Reading a Nanobody Interface on an ATP-Cone Domain: Worked Problems

The target is an ATP-cone domain-containing protein known from marine sediment metagenome data, and the sequence may be one domain of it. The binder is a nanobody. Structures and binding effects alike are computed, judged from how a structure prediction model rates the interface, and none is measured.

Target sequence: MSDKKKSKVSVLHKVVRKVFKAKTIDEARNFIRECLESSKINEEDKQTMLDEITQITTLEKIHQYISNAILAYEGDRVI

Starting binder sequence: QVQLVESGGGLVQAGGSLRLSCGASGTINGLFSLGWYRQASGKQRELVASISSRGLPIYADSVKGRFTISRDNAKNTVYLQMNSLKPEDTAVYYCKAMYLKRGGAESYWGQGTQVTVSS

Computed backbone of the complex, before any changes:
Amino acid sequence: MSDKKKSKVSVLHKVVRKVFKAKTIDEARNFIRECLESSKINEEDKQTMLDEITQITTLEKIHQYISNAILAYEGDRVI
Amino acid sequence: QVQLVESGGGLVQAGGSLRLSCGASGTINGLFSLGWYRQASGKQRELVASISSRGLPIYADSVKGRFTISRDNAKNTVYLQMNSLKPEDTAVYYCKAMYLKRGGAESYWGQGTQVTVSS
């Protein structure tokens, strides 16, 4: 286990906290766009995720969306 | 790697129903979503519905209330129940699996199944 992995998890938590603190769906979507822009996700899949968050209209569901993405990344590491 | 097999497409009259199935082979590690996209002749491929590994469904506005996406986690299979079909739903429907791994993404597509809705 390396300290670099702990540091990357801490950075992801800070971005995710911005999404959970957002008061409007537009604000939450903007923070997700920022997260995608700093990711290594290819442009086609970034656009797919951007199209998906446009279809999500409540803060509760946008929070579930980002939580599911984090769990997918962490599932790859945990196993 | 991951193989996706669609079934259930065909020709149906407007107002009818179809059920699409997509079976995914391979690992579920890092799986973010399974879903359906469609491409009508001369148009860009567009989201129809997707469902996360935790069961969050997402629908395009054009299909809300008519289509239902569901997932059988034991079989790693996703279904799209399409009711009240319209000629505008005519397209090739593609299954897609998206994985999120190490800050990146990997996507896999099925070969597509034709859905044709006659008036």

Binder residues are numbered straight along the chain, not by an antibody scheme. The three binding loops (CDRs) of the starting design cover a mostly helical face of the target. In CDR1, F32 lies against target residues M49, Y65, N68, A69 and A72. In CDR2, S50 hydrogen-bonds to target E52, while L56 and I58 cover nonpolar and mixed surface around Y65. In CDR3, M98 and L100 meet at target M49, and S107 hydrogen-bonds to target D45. Each trial below is compared with the parent sequence, the best design so far.

1. Problem. Say we engineer F32→W + G103→L into the binder. Gain, loss, or no real change in predicted binding?
Solution. A predicted loss, so the parent sequence stands. In CDR1, W32 keeps most of F32's contacts, drops A72, and adds a hydrogen bond to target E52 and a backbone one to N68. In CDR3, L103 makes only slight contact, as G103 did. Meanwhile binder S52 and R54 lose their contacts with target N68. Possibly the larger ring disturbs its neighbors, though the trial cannot separate the two replacements.

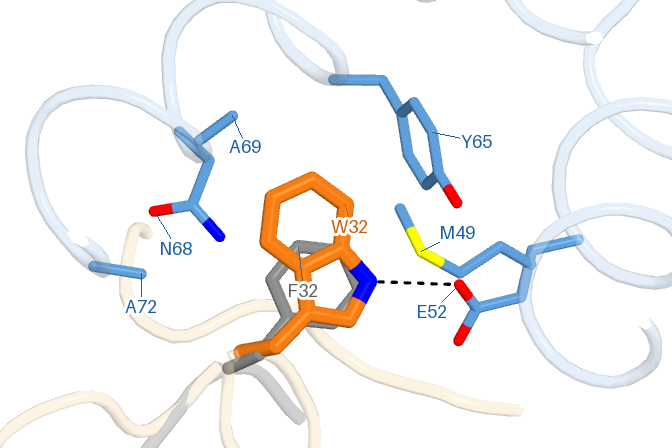
F32→W with target residues M49, E52, Y65, N68, A69 and A72; the old side chain is gray, the new one orange and the target's residues blue. Only one of the repeated predictions is pictured each time, with dashes for its possible hydrogen bonds; the discussion ignores those that don't recur across predictions.

2. Problem. Does the G30→V + G104→Q variant weaken or strengthen the modelled association of the binder with the target?
Solution. It is predicted to weaken it greatly, and the parent sequence is kept. G30 in CDR1 and G104 in CDR3 touch the target only lightly, and so do V30 and Q104. The contacts therefore do not explain the size of the drop. One possibility is that side chains at these glycines restrict flexible loops.

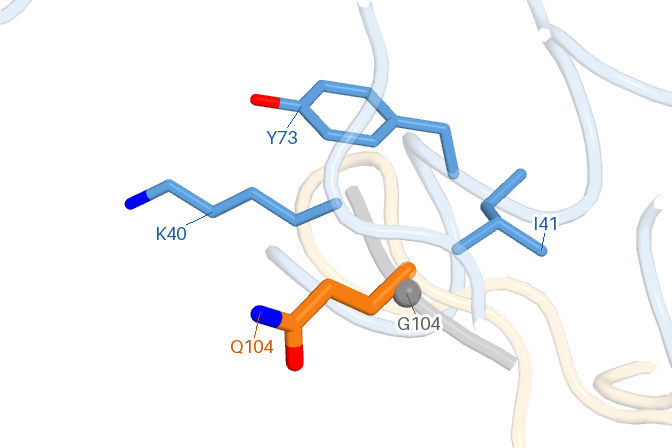
G104→Q beside target residues K40, I41 and Y73.

3. Problem. Choose one label for the predicted effect of L100→P + R102→K: beneficial, detrimental, or neutral.
Solution. Detrimental, by prediction, and not carried forward. In CDR3, L100 packs against target M49, A69 and Y73; P100 keeps Y73, picks up A72 and loses the other two. Nearby, K102 gives up the light contact R102 had with Y73 and D76. Binder F32 and S52 also lose contacts with N68. Proline's smaller, more rigid side chain probably fills this nonpolar patch less well, but K102 may share the blame.

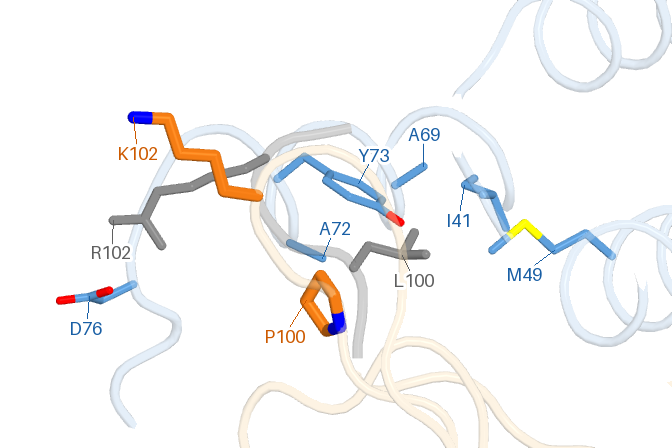
L100→P and R102→K with target residues I41, M49, A69, A72, Y73 and D76.

4. Problem. Identify the impact of L56→T + G104→T on the predicted binding strength of this binder.
Solution. Predicted binding strength decreases, and the parent sequence is unchanged. In CDR2, L56 packs against target K61, Q64 and Y65. T56 swaps that broad contact for a single hydrogen bond to Q64. T104, in CDR3, still only grazes the target. The likely reason is lost nonpolar coverage at position 56, although a second glycine replacement at 104 clouds the reading.

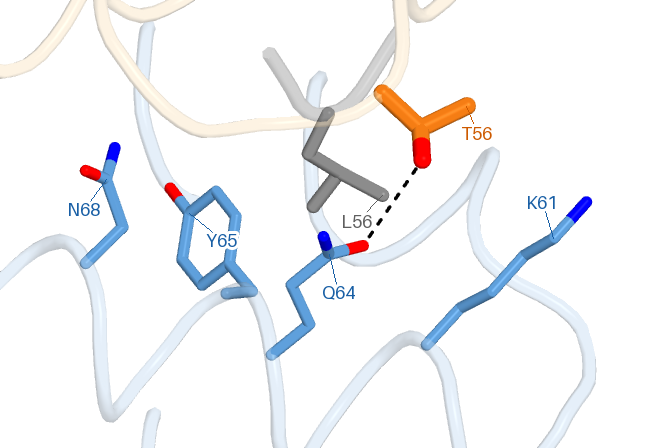
L56→T with target residues K61, Q64, Y65 and N68.

5. Problem. Say we engineer S50→A + A105→I into the binder. Gain, loss, or no real change in predicted binding?
Solution. A large predicted loss; the parent sequence remains. In CDR2, S50 hydrogen-bonds to target E52, and A50 merely brushes it. In CDR3, I105 still packs on I41 and D45, as A105 did. Binder F32 also loses target M49. Alanine's side chain cannot hydrogen-bond, which may leave E52 poorly satisfied, but the bulk of I105 could also contribute.

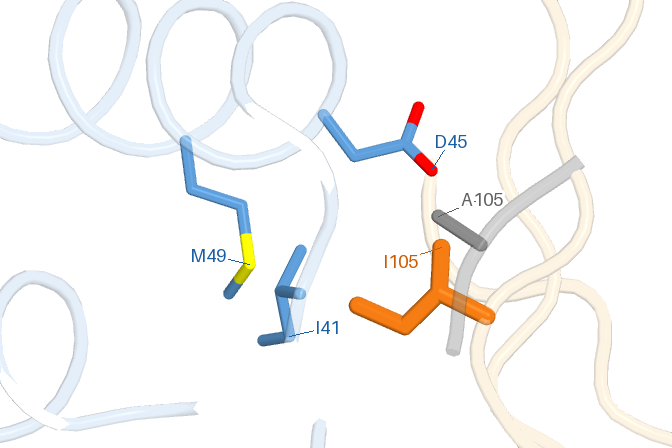
A105→I with target residues I41, D45 and M49.

6. Problem. Does the G30→N + I58→E variant weaken or strengthen the modelled association of the binder with the target?
Solution. It is predicted to weaken it greatly, and it is set aside. The model no longer finds a clear placement for the binder, so there are no new contacts to read. In the parent sequence, I58 at the end of CDR2 packs against target E52, Q55, I56 and Y65. A negative E58 would probably repel E52 and suit this patch poorly; what N30 adds in CDR1 is unknown.

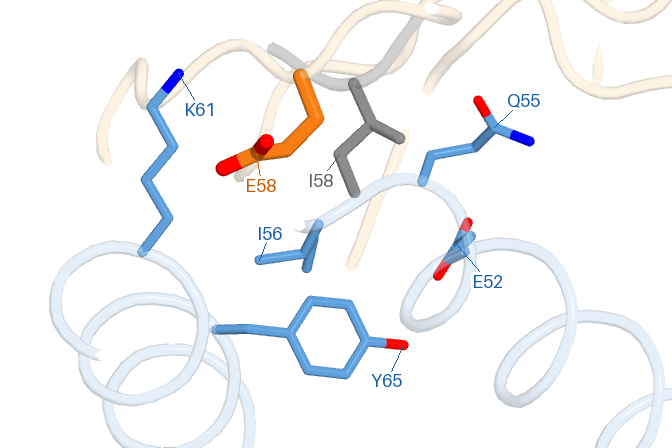
I58→E with target residues E52, Q55, I56, K61 and Y65.

7. Problem. Choose one label for the predicted effect of N29→D + M98→L: beneficial, detrimental, or neutral.
Solution. Beneficial, by prediction, and both replacements join the parent sequence. In CDR1, D29 gives up N29's packing on target I79. In CDR3, L98 holds the same three target residues as M98: D45, T48 and M49. Elsewhere, binder Y37 gains a hydrogen bond to D51 and the backbone of E106 gains one to D45, while S52 loses its packing on N68. Leucine plausibly suits the spot because it stays nonpolar, but the trial does not show which replacement helps.

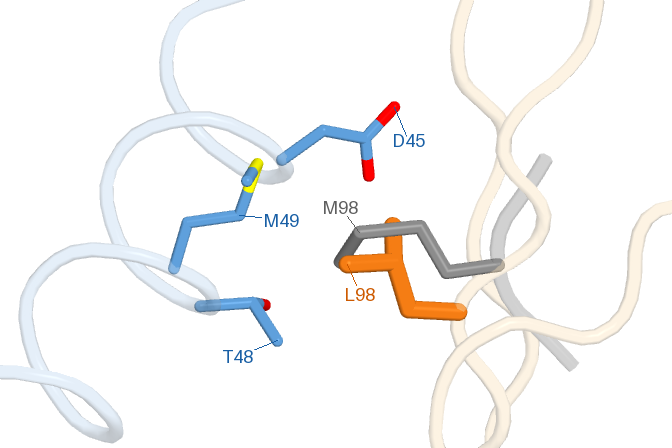
M98→L with target residues D45, T48 and M49.

8. Problem. Identify the impact of S52→N + S107→V on the predicted binding strength of this binder.
Solution. Predicted binding strength decreases sharply, and the parent sequence stays. The modelled placement becomes unclear. Beforehand, S52 in CDR2 has no steady target contact, whereas S107 at the end of CDR3 hydrogen-bonds to target D45. Valine's side chain cannot make that bond, a plausible cause, though N52 is not cleared.

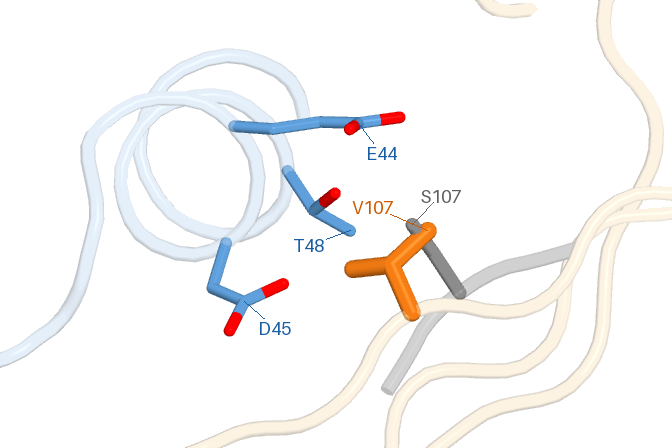
S107→V with target residues E44, D45 and T48.

9. Problem. Say we engineer F32→Q + L98→R into the binder. Gain, loss, or no real change in predicted binding?
Solution. A large predicted loss, so neither replacement is kept. Q32 packs on target A69 and A72 but leaves Y65 and N68. R98 gains a salt bridge with E52 and keeps T48, yet it leaves D45 and M49. Binder L100 also loses M49, and A105 loses I41 while its backbone bonds to N42. It seems the new charge pairing does not repay the nonpolar packing given up across these two positions.

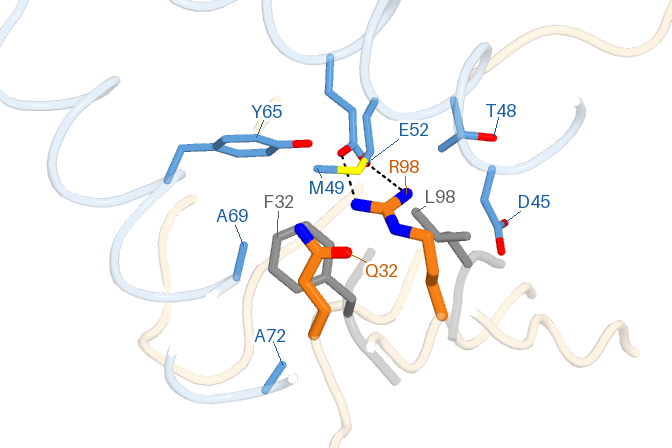
F32→Q and L98→R with target residues D45, T48, M49, E52, Y65, A69 and A72.

10. Problem. Does the S50→D + S107→Y variant weaken or strengthen the modelled association of the binder with the target?
Solution. It is predicted to weaken it greatly, and the parent sequence holds. No trustworthy arrangement of the complex emerges. Both serines hydrogen-bond to acidic target residues beforehand, S50 to E52 and S107 to D45. D50 would put a second negative charge near E52, a likely source of repulsion; Y107 is far bulkier than serine and may add to the harm.

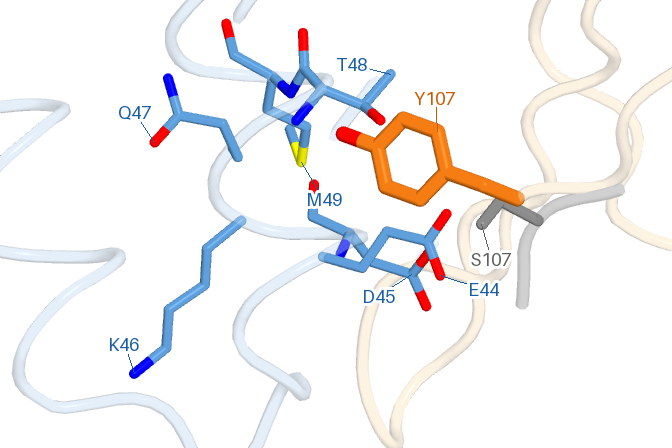
S107→Y, laid onto the earlier design's pose, with target residues E44, D45, K46, Q47, T48 and M49.

11. Problem. Choose one label for the predicted effect of L98→S + L100→I: beneficial, detrimental, or neutral.
Solution. Strongly detrimental, by prediction, and not adopted. S98 only grazes target T48, losing D45 and M49. I100 packs on A69 and Y73 but loses M49 and A72. Binder S52, R54 and K101 gain packing on N68, L71 and D76, while Y37 loses its hydrogen bond to D51. Target M49 thus loses both CDR3 partners, and small, polar serine is probably a poor cover for it.

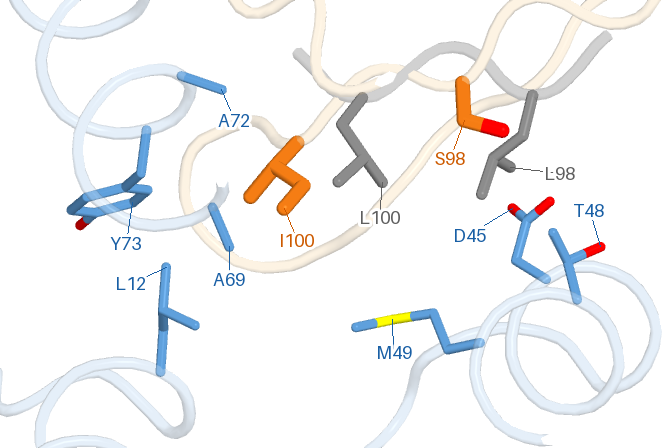
L98→S and L100→I with target residues L12, D45, T48, M49, A69, A72 and Y73.

12. Problem. Identify the impact of L100→I + S107→G on the predicted binding strength of this binder.
Solution. Predicted binding strength is essentially unaffected, and the parent sequence is retained. I100 keeps target M49 and A69, trading A72 for Y73. G107 has no side chain to offer, but its backbone hydrogen-bonds to D45. Around them, K96 forms a salt bridge with D45 but loses its packing on T48, A105 and E106 lose contacts with D45, and R54 and R102 gain packing on L71 and Y73. Since I100 is tolerated here, the drop in trial 11 more likely traces to S98.

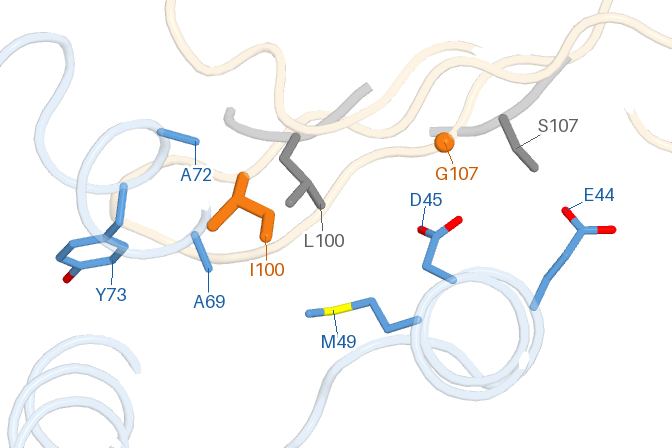
L100→I and S107→G with target residues E44, D45, M49, A69, A72 and Y73.

13. Problem. Say we engineer S52→T + R54→D into the binder. Gain, loss, or no real change in predicted binding?
Solution. A predicted gain, and both replacements enter the parent sequence. These CDR2 positions have no steady target contact beforehand. Now T52 packs on target Y65, and D54 hydrogen-bonds to Q64 and N68 while also packing on N68. A short, polar aspartate appears to suit these two amide side chains, but the gain belongs to the pair.

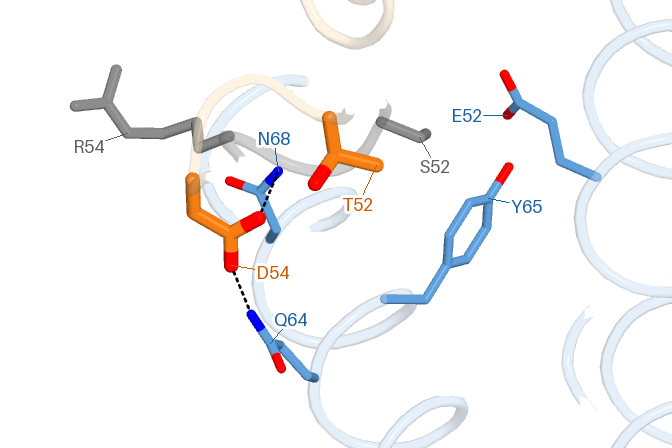
R54→D and S52→T with target residues E52, Q64, Y65 and N68.

14. Problem. Does the S50→Y + L98→Q variant weaken or strengthen the modelled association of the binder with the target?
Solution. It is predicted to weaken it greatly, and the parent sequence carries on. The model cannot settle the binder on the target. What is at stake is S50's hydrogen bond to and packing on target E52, and L98's packing on D45, T48 and M49. Tyrosine is much larger than serine, so crowding near E52 is one possible cause; polar Q98 is another suspect.

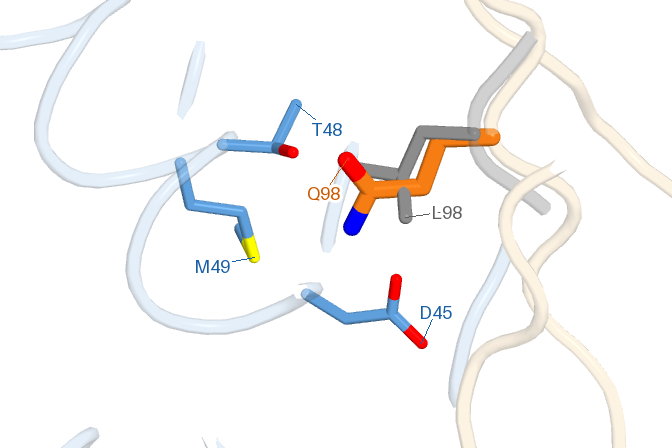
L98→Q, laid onto the earlier design's pose, with target residues D45, T48 and M49.

15. Problem. Choose one label for the predicted effect of P57→L + A105→S: beneficial, detrimental, or neutral.
Solution. Neutral, by prediction, so the parent sequence does not change. Position 57, in CDR2, has no steady target contact either way. S105 keeps A105's packing on target I41 and D45, and adds hydrogen bonds to D45 and to N42's backbone, plus one from its own backbone to N42. K96 gains a salt bridge with D45 and L100 packs on I41, but Y37 loses its bond to D51. The added polar contacts may merely replace ones made with water.

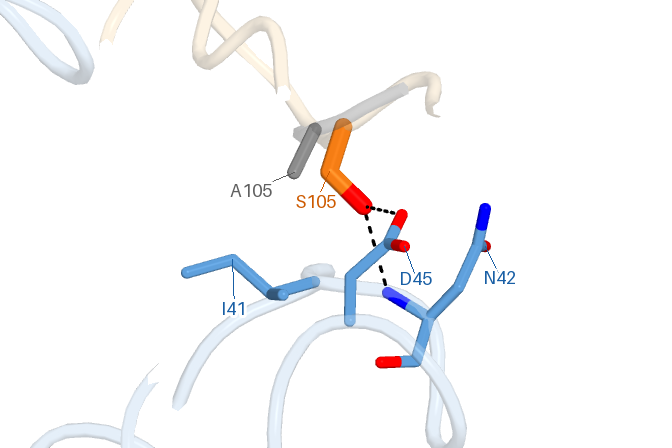
A105→S with target residues I41, N42 and D45.

16. Problem. Identify the impact of F32→H + K96→W on the predicted binding strength of this binder.
Solution. Predicted binding strength falls heavily, and the variant is dropped. Its position on the target is left unresolved. In the parent sequence, F32 packs on target Y65, N68 and A69, while K96, in CDR3, hydrogen-bonds to and packs on T48. Histidine is aromatic but more polar than phenylalanine, so it may suit this patch less; losing K96 could matter equally.

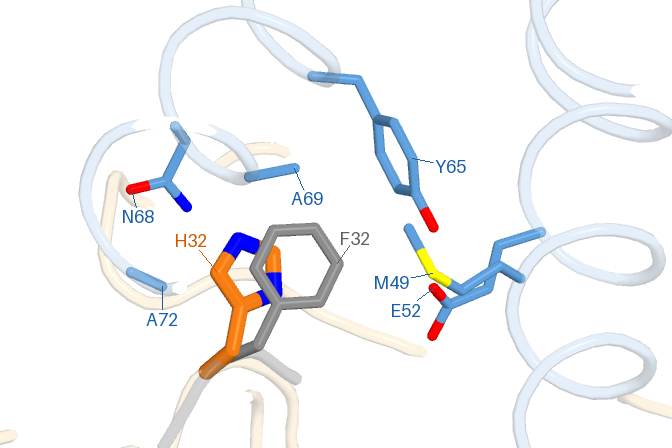
F32→H, laid onto the earlier design's pose, with target residues M49, E52, Y65, N68, A69 and A72.

17. Problem. Say we engineer S33→R + A105→P into the binder. Gain, loss, or no real change in predicted binding?
Solution. A large predicted loss; the parent sequence survives. The interface can no longer be modelled with confidence. S33, in CDR1, hydrogen-bonds to target E52 beforehand, and A105 packs on I41 and D45. Arginine's positive charge could in principle attract E52, but its size may be too much for a serine's place. Rigid P105 may be at fault instead.

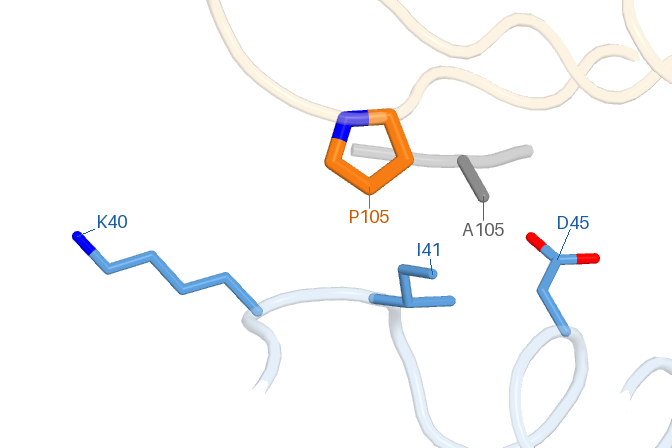
A105→P with target residues K40, I41 and D45.

18. Problem. Does the S33→D + G103→D variant weaken or strengthen the modelled association of the binder with the target?
Solution. It is predicted to weaken it greatly, and the parent sequence is untouched. Again the binder has no dependable placement. S33's hydrogen bond to target E52 is the main contact at risk, since G103 only skims Y73. A negative D33 facing negative E52 probably repels it, though D103 is not ruled out.

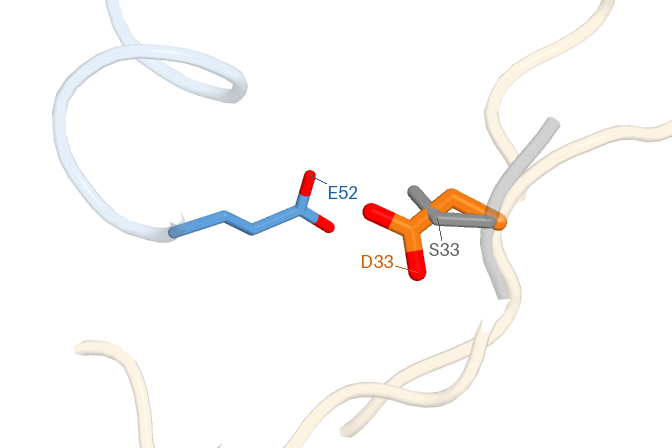
S33→D, laid onto the earlier design's pose, with target residue E52.

19. Problem. Choose one label for the predicted effect of S33→G + S50→N: beneficial, detrimental, or neutral.
Solution. Strongly detrimental, by prediction, and the parent sequence is kept. The modelled complex loses its definition. Both serines hydrogen-bond to target E52 beforehand. G33 has no side chain with which to do so, while N50 is polar but larger than serine. Weaker pairing with E52 is the likely theme, without showing which position matters more.

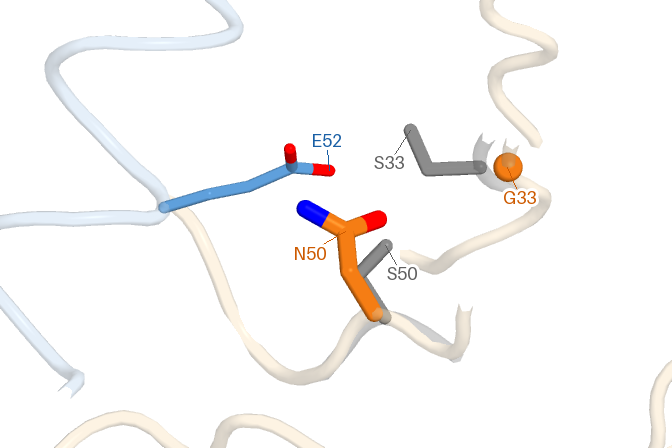
S50→N and S33→G with target residue E52.

The overall best is the parent sequence from trial 13, which carries N29→D, M98→L, S52→T and R54→D. It is predicted to bind far better than the starting design.

Final binder sequence: QVQLVESGGGLVQAGGSLRLSCGASGTIDGLFSLGWYRQASGKQRELVASITSDGLPIYADSVKGRFTISRDNAKNTVYLQMNSLKPEDTAVYYCKALYLKRGGAESYWGQGTQVTVSS

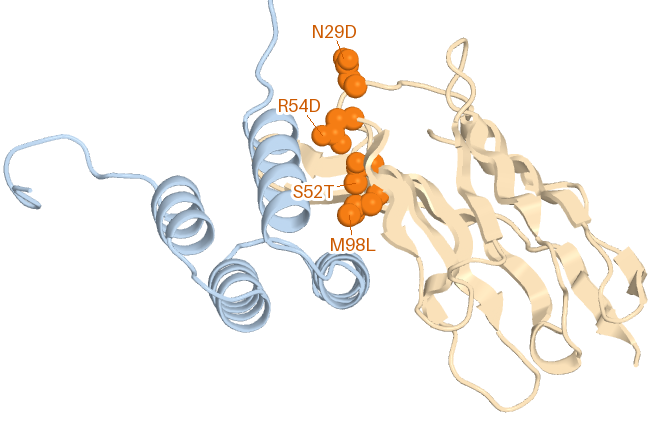
The whole final complex, with the target pale blue, the binder pale orange, and the side chains that differ from the start as orange spheres.

What this target wants from a binder, as far as the predictions go, is a nonpolar core ringed by small polar side chains. The core rests on binder F32, L56, I58, L98 and L100, around target M49, Y65 and A69. Position 98 favors leucine; arginine, serine and glutamine all appear in variants predicted to be far worse. Position 100 seems to accept isoleucine as well as leucine, but proline looks doubtful. At 32, tryptophan, glutamine and histidine each come with a loss, always alongside another replacement.

Around the core, the predictions favor serine at 33 and 50, both bonded to target E52. Acidic, bulky or non-bonding replacements there all coincide with large losses. Threonine at 52 and aspartate at 54 are favored together, facing Y65, Q64 and N68. Near D45, serine or glycine serves at 107, and alanine or serine at 105.

The things to avoid are negative charge near E52, polar side chains at 98, and, more tentatively, side chains at glycines 30 and 104. Because every trial pairs two replacements, these remain leads to test one at a time.